# Reshaping a minibinder against a Chryseobacterium protein

The starting design is a 67-residue minibinder that lays its first strand and first helix against a carboxypeptidase regulatory-like domain-containing protein from Chryseobacterium.

Target sequence: MRKLVFLFLIIFSTGLWSQSLNGIIRDTLKKINSPKFILTLRSTFDKTIYKTNSDEDGRFDFGKVENGKYKLNIIENNDYIRNEYNIDIKDDTVVHLVANQYCKYRENKNSICPICKTDKNVIPIFYGLVTETFMKKNKSKYYFGGCELTSCNPKYYCKTEGLQF

Starting binder: MKIRNLKPLEVSFSGPKITKEDFKEAVEETKEELEKQGFRLMEKLKYEYDKENDYIIVRFKFMKEKL

The two are predicted to dock like this:
């Protein structure tokens, strides 16, 4: 009986094993009050697709999924960038994902003005509650962006175009 | 929203490609100005590096003492 059960489980596990997959999504602000995300888990071997939604705390649960390699997609709402992850399900799995909030300024990885196509007249933006003395002393080096920060602030100022980017 | 008079004044400085020396100068000048106005630094300065945006964030808190 026990030897037969062990052999039986080995035979059936080679093609039908499934594991739990659950986790949590947090946004780039690390505050849990995010929208309901739609997640898809797409098999790289066949056409199997699992779908679920995250809750208001960012938790999600696919339940049991077959062992194998998958692409996990976070299907965005308007404020988030679509993300894709490679995941290999071999055992019960808990994942921690980060939803990347969309910010046009965060996508700029360099200091090149999108209009001028050069950084010749570009200076960084300095955020913070600075003194008037500091501003006057450093006005040629920095554009002073004020003291109210958001998760999506421009990083550079083009003096030629009067553009924050 | 609960921003009260009893809560500390939170101050932050940030930006790309700002030198550490310029951050320190800005922080010291603002600290001195706030101290003249009766604020007291509540905790040590915290420096953070934002890898996503490649810039430094400095945060610190002040409490206003009534004079």
């Amino acid at each position: 009986m026990r030897k037969l059960v062990f052999l039986f489980l080995i035979i059936f596990s080679t093609g039908l094993w499934s594991q739990s997959l659950n986790g949590i999504i947090r946004d780039t602000l690390k505050k849990i009050n995010s929208p309901k995300f739609i997640l898809t888990l797409r098999s790289t071997f066949d056409k199997t697709i699992y779908k679920t939604n995250s809750d208001e705390d960012g938790r999600f649960d696919f339940g049991k999924v077959e062992n194998g390699k998958y692409k996990l997609n976070i299907i965005e709402n308007n404020d988030y960038i679509r993300n894709e992850y490679n995941i290999d399900i071999k055992d019960d799995t808990v994942v921690h994902l980060v939803a990347n909030q969309y910010c046009k300024y965060r996508e700029n990885k360099n200091s090149i003005c999108p209009i001028c196509k050069t950084d010749k007249n570009v200076i960084p933006i300095f955020y913070g509650l600075v003194t008037e003395t500091f501003m006057k002393k450093n006005k040629s080096k920095y554009y002073f962006g004020g003291c109210e920060l958001t998760s999506c602030n421009p990083k550079y100022y083009c003096k030629t175009e009067g553009l924050q980017f | 929203m609960k921003i009260r008079n009893l809560k500390p004044l939170e101050v932050s400085f940030s930006g790309p490609k700002i030198t550490k020396e310029d951050f320190k100068e800005a922080v010291e000048e603002t600290k001195e100005e706030l101290e003249k106005q009766g604020f007291r630094l509540m905790e040590k300065l915290k420096y953070e590096y934002d890898k996503e945006n490649d810039y430094i964030i400095v945060r610190f808190k002040f409490m206003k003492e009534k004079l």

All structures and outcomes here come from computational prediction, not from experiment.

On the binder's strand, Ser14 makes a backbone hydrogen bond with target Tyr127, Phe13 lies across Phe126, Gly128, Leu129 and Val130, and Pro16 rests on Pro124, Lys155 and Tyr156. On its helix, Ala26 sits against target Phe126 and Phe134, while Asp22 and Glu25 form salt bridges with Lys141 and Lys137. Below, mutations are always in the binder, and residues numbered above 67 always belong to the target.

## Step 1: Phe13 to His, Asp22 to Val

This variant is predicted to bind less well than the starting design. His13 keeps most of the phenylalanine's contacts but loses Val130. Val22 still touches Tyr142, but without a carboxylate it gives up both the hydrogen bond to that residue and the salt bridge with Lys141. Either loss could be responsible, and new salt bridges elsewhere do not appear to compensate.

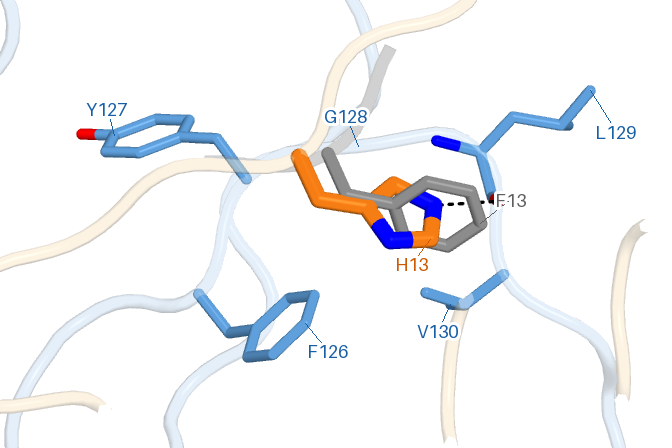
Phe13 to His beside target residues Phe126 to Val130, with the old side chain gray, the new one orange and the target's residues blue. Only one of the repeated predictions is pictured each time, with dashes for its possible hydrogen bonds; some don't hold up in repeat predictions, and the text doesn't count them.

## Step 2: Ala26 to Tyr, Glu52 to Tyr

Together these are expected to impair binding severely. Tyr26 reaches further than alanine, adding Leu129 and Val130, and Tyr52, in a loop, finds target Leu29. But binder Phe13 loses Val130, and Thr30 loses its hydrogen bond to the Leu129 backbone. I suspect the large ring at 26 competes with its neighbours for the same surface.

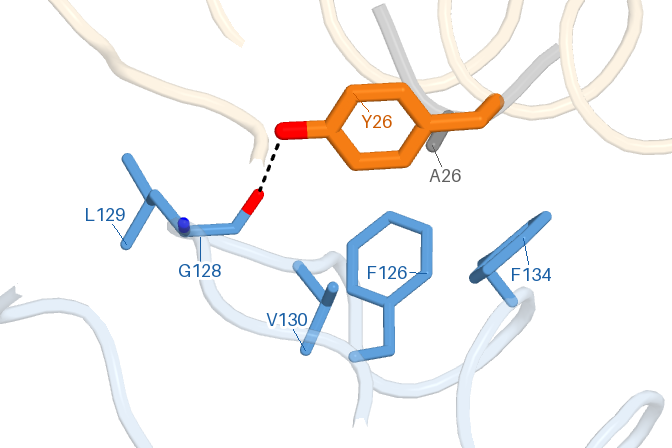
Ala26 to Tyr, with target Phe126, Gly128, Leu129, Val130 and Phe134.

## Step 3: Ser12 to Trp, Asn53 to Gln

The variant keeps roughly the same predicted affinity. Trp12 settles on Leu149, which the serine only brushed, and Gln53 stays at the fringe of the interface, as the asparagine did. The added hydrophobic contact brings no evident benefit, so the starting design stays.

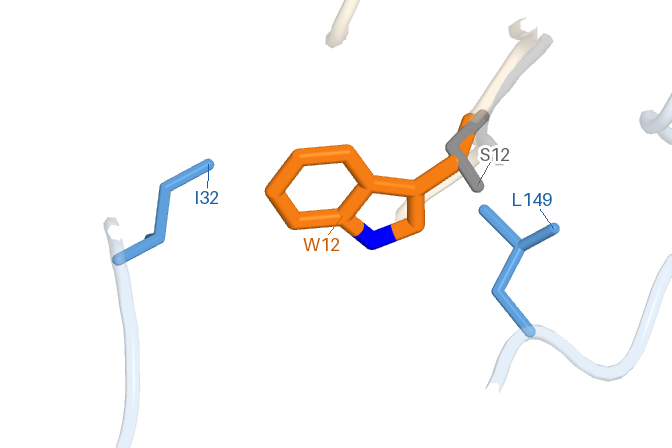
Ser12 to Trp, with target Ile32 and Leu149.

## Step 4: Pro16 to Val, Glu29 to Arg

Here the binder falls far below the starting design in modelled binding. The pose shifts, and neither new residue holds a steady contact. Gone are the proline's packing and the glutamate's hydrogen bonds to Thr131 and the Phe134 backbone. Arginine cannot accept hydrogen bonds as a carboxylate does, and it brings positive charge toward a helix carrying Lys137, though the two mutations cannot be separated.

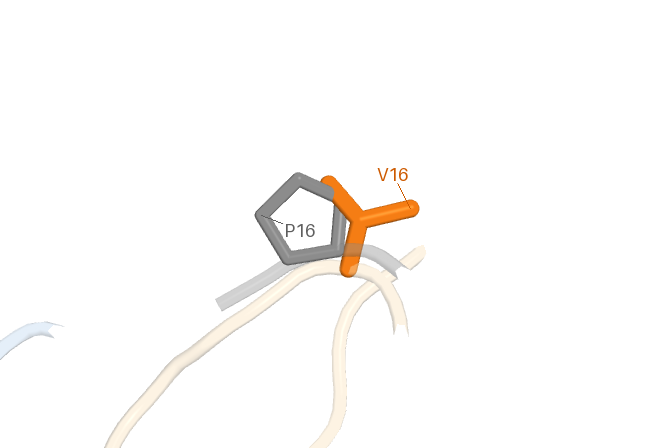
Pro16 to Val, with the old binder laid onto the new pose and no target residue close enough to draw.

## Step 5: Phe13 to Tyr, Ala26 to His

Predicted binding is far weaker than that of the starting design. Tyr13 differs by only a hydroxyl, yet it has no steady hold on the target, while His26 spreads onto Val130. The backbone bond from binder Ser14 to Tyr127 also disappears. As in step 2, a ring at 26 may be crowding position 13, and the hydroxyl may make matters worse.

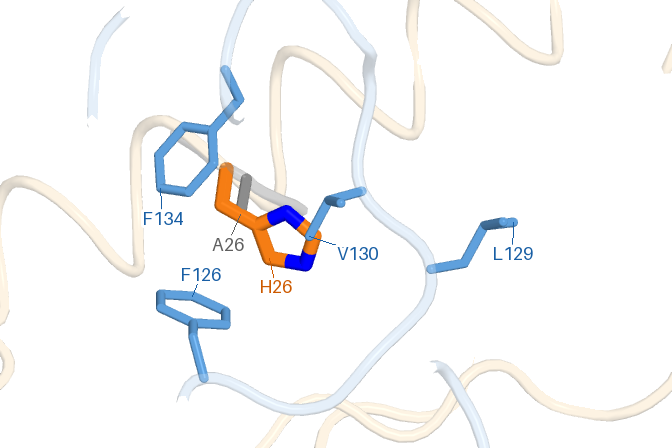
Ala26 to His, with target Phe126, Leu129, Val130 and Phe134.

## Step 6: Thr30 to Ala, Asn53 to Thr

This pair is predicted to improve binding. Ala30, on the helix, gives up the threonine's packing and hydrogen bond at Leu129, but binder Leu34 now reaches that residue. Thr53 rests on Lys109, binder Glu52 forms a salt bridge with the same lysine, and Tyr55 meets Lys155. The smaller residue at 30 may let the binder seat differently, or the loop may supply the gain. Both mutations are carried forward in the best design so far.

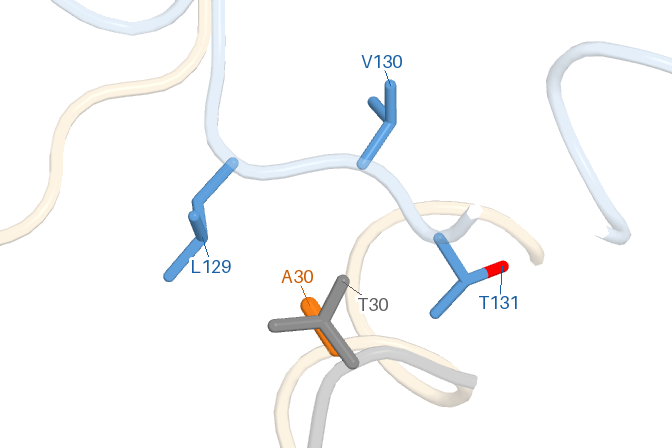
Thr30 to Ala, with target Leu129, Val130 and Thr131.

## Step 7: Ser14 to Ala, Ile57 to Glu

The variant gains predicted affinity. Ala14 keeps the bond to Tyr127, which needs only the main chain, and adds packing on Leu149. Glu57, on the third strand, also leans on Leu149, presumably through its aliphatic stem, whereas the isoleucine had no stable partner. Better coverage of this leucine is a plausible explanation. Both mutations join the best design so far.

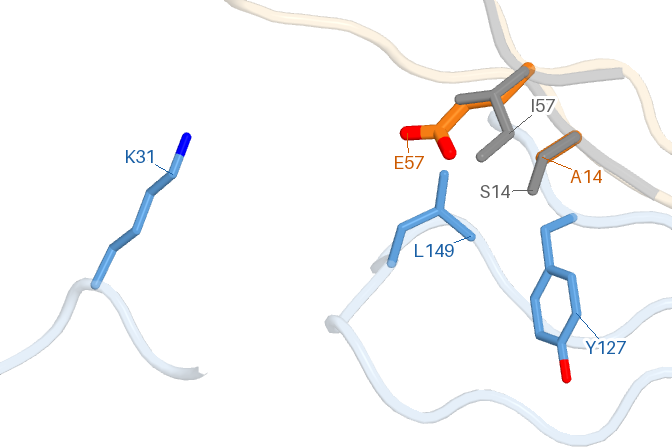
Ser14 to Ala and Ile57 to Glu, with target Lys31, Tyr127 and Leu149.

## Step 8: Ser12 to Ala, Glu33 to Asp

With these mutations the binder is expected to match the best design so far. Ser12 by now lies against Leu149, and alanine does the same, so the hydroxyl seems dispensable. Asp33 merely grazes Thr131, and the glutamate had no steady contact to lose. Neither is kept.

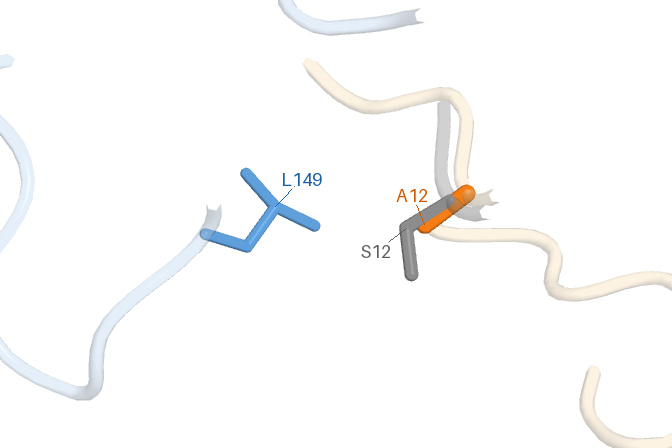
Ser12 to Ala, with target Leu149.

## Step 9: Lys17 to Asn, Glu33 to Asp

Computed binding is on a par with the best design so far. Lys17, in the loop after the first strand, only skims the target. Asparagine packs on Pro124 and hydrogen-bonds to Tyr156, while Asp33 again grazes Thr131. A hydrogen bond at the rim may do little more than replace one to water.

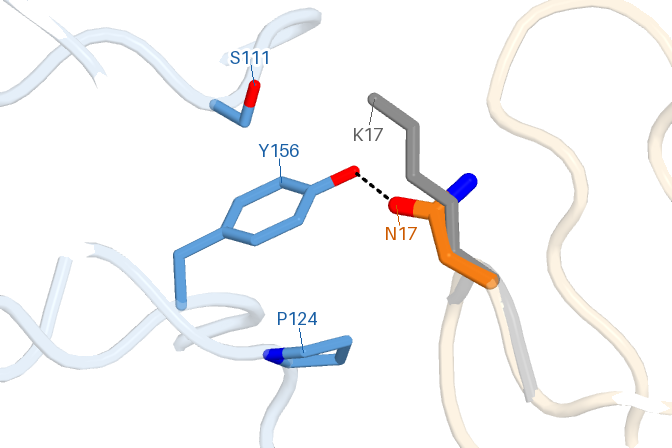
Lys17 to Asn, with target Ser111, Pro124 and Tyr156.

## Step 10: Ser12 to Ala, Lys17 to Asn

Combining these makes little difference to predicted binding. Ala12 stays on Leu149, and Asn17 repeats its contacts with Pro124 and Tyr156. Elsewhere in the binder, Glu52 gains packing on Lys109 and Phe23 slips off Phe126, with no clear net effect.

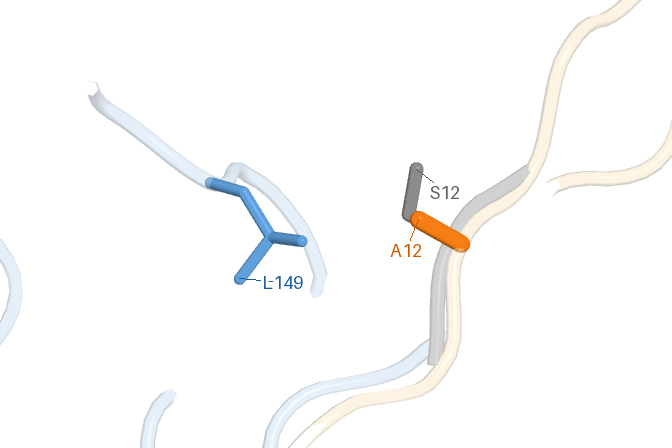
Ser12 to Ala, shown against target Leu149.

## Step 11: Phe13 to Asn, Glu57 to Lys

The variant loses a great deal of predicted affinity. Asn13 still touches Phe126 and Gly128 and hydrogen-bonds to the Leu129 backbone, but no longer packs on Leu129 or Val130. Lys57 lets go of Leu149. A small amide is probably a poor substitute for a phenyl ring on this nonpolar patch, although the charge reversal at 57 may contribute.

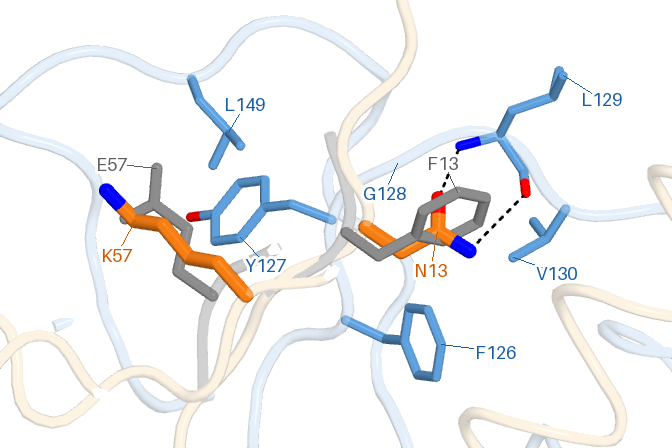
Phe13 to Asn and Glu57 to Lys, with target Phe126 to Val130 and Leu149.

## Step 12: Ser12 to Ala, Glu32 to Ala

This binder equals the best design so far in modelled binding. Ala12 once more preserves the Leu149 contact. Helix position 32 has no steady contact as either glutamate or alanine, so there is little there to gain or lose.

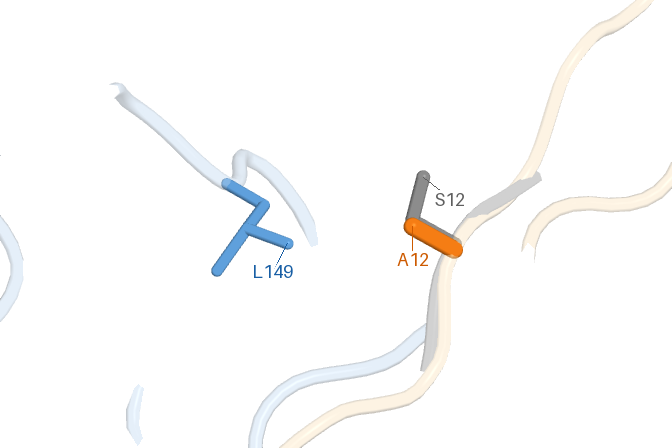
Ser12 to Ala, next to target Leu149.

## Step 13: Phe13 to His, Glu25 to Pro

Predicted binding falls far short of the best design so far. The complex cannot be placed with confidence, so there are no new contacts to read. Glu25 had packed on Phe134 and paired with Lys137. Proline removes that charge and, lacking a backbone NH, may distort the helix, compounding any cost of histidine at 13.

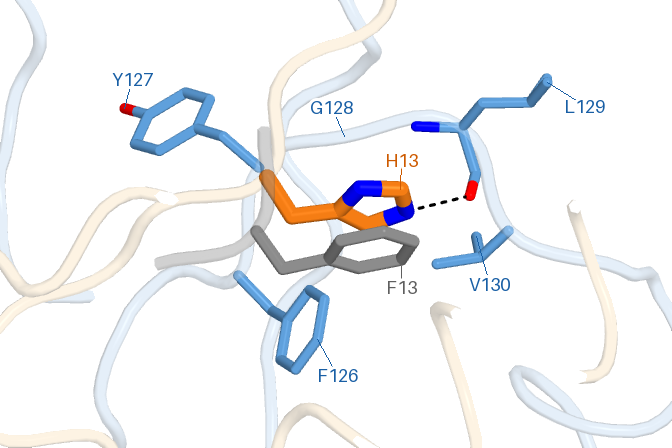
Phe13 to His, with target Phe126, Tyr127, Gly128, Leu129 and Val130.

## Step 14: Phe13 to Glu, Ala30 to Phe

These mutations are expected to weaken binding drastically. Phe30 lies on Leu129, but the pose shifts. Glu13 leaves the nonpolar patch for a salt bridge with Lys155 and a hydrogen bond to Tyr156, binder Ala14 loses Tyr127 and Leu149, and the binder's N-terminus pairs with target Asp92 and Val94. Burying a carboxylate is costly, which may explain the move.

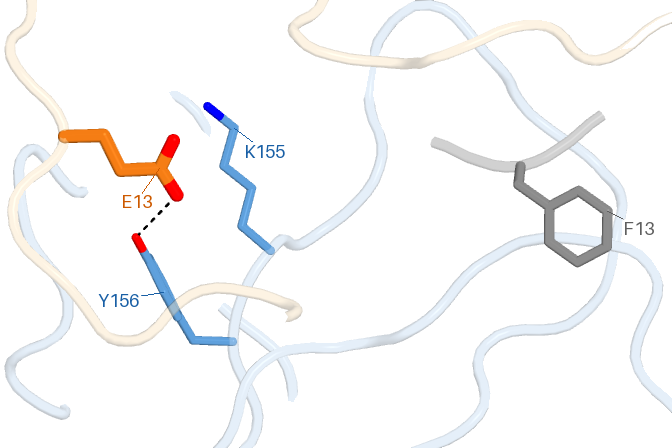
Phe13 to Glu, with target Lys155 and Tyr156 and the old binder laid onto the new pose.

## Step 15: Phe23 to Tyr, Leu34 to Met

Predicted affinity drops sharply. Tyr23 packs on Phe126 as the phenylalanine did, and Met34, like the leucine in the best design so far, only brushes Leu129. The contacts do not explain the result.

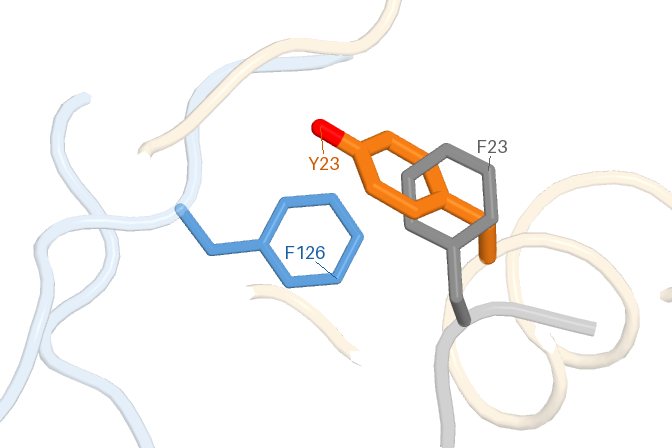
Phe23 to Tyr, with target Phe126.

## Step 16: Pro16 to Asp, Lys17 to Ala

This binder is predicted to perform about as well as the best design so far. Asp16 keeps Lys155 but loses Pro124 and Tyr156, binder Tyr55 leaves Lys155, and Ala17 remains peripheral. Proline is evidently not essential here. That casts more suspicion on Glu29 to Arg in step 4, though valine may simply suit position 16 less than aspartate.

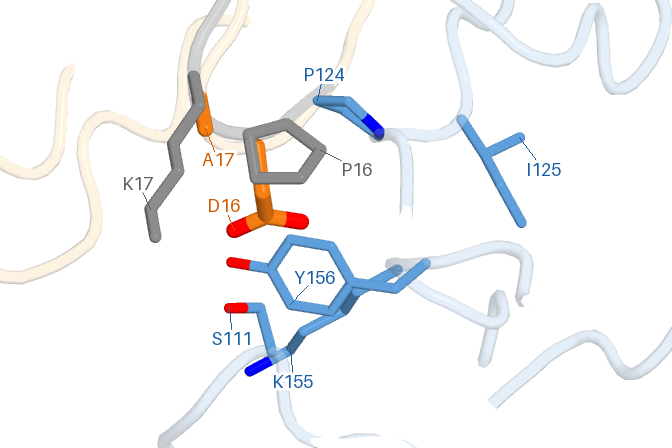
Pro16 to Asp and Lys17 to Ala, with target Ser111, Pro124, Ile125, Lys155 and Tyr156.

## Step 17: Ala14 to Glu, Ala30 to Leu

Modelled binding is weaker than that of the best design so far. Glu14 keeps the backbone bond and packs on Tyr127 and Leu149, and Leu30 packs on Leu129. However, binder Ser12 and Glu57 both lose Leu149. The longer side chains may hold their neighbours off the target, and the two glutamates may repel each other.

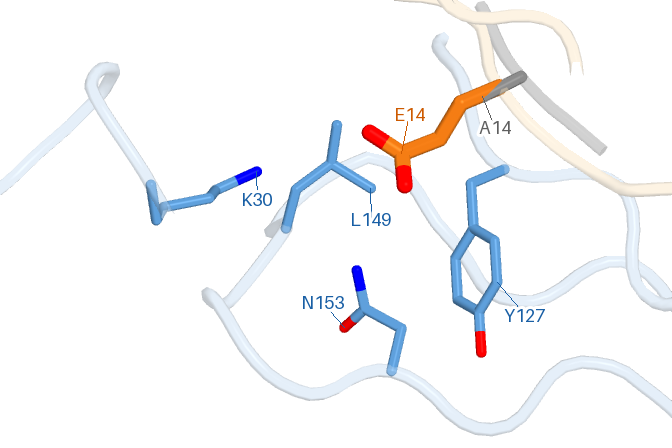
Ala14 to Glu, with target Lys30, Tyr127, Leu149 and Asn153.

## What this target wants from a binder

The best design overall comes from step 7 and carries Ser14 to Ala, Thr30 to Ala, Asn53 to Thr and Ile57 to Glu. It is predicted to bind better than the start, with a confidently modelled interface.

Final binder: MKIRNLKPLEVSFAGPKITKEDFKEAVEEAKEELEKQGFRLMEKLKYEYDKETDYIEVRFKFMKEKL

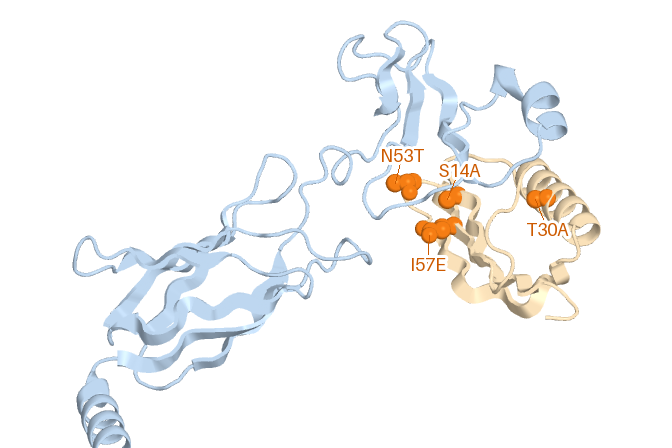
The final complex, with the target pale blue, the binder pale orange and the side chains that differ from the start as orange spheres.

The predictions favor a binder strand that bonds to the Tyr127 backbone and places phenylalanine at 13 over Phe126, Gly128, Leu129 and Val130. Every variant with a more polar residue there fares worse, though each carries a second mutation. Around that ring they favor small residues, with alanine at 14, 26 and 30, and they favor retaining Phe23 and Leu34.

At the edges, the favored design keeps acidic side chains at 22, 25 and 29, facing Lys141, Lys137 and Thr131, with Thr53 in the loop and Glu57 against Leu149. Positions 12, 17, 32 and 33 tolerate the changes tried, and 16 accepts aspartate. The predictions argue against polarity at 13, bulk at 26 or 30, proline within the helix and charge reversal at 29 or 57, even when the variant picks up new contacts.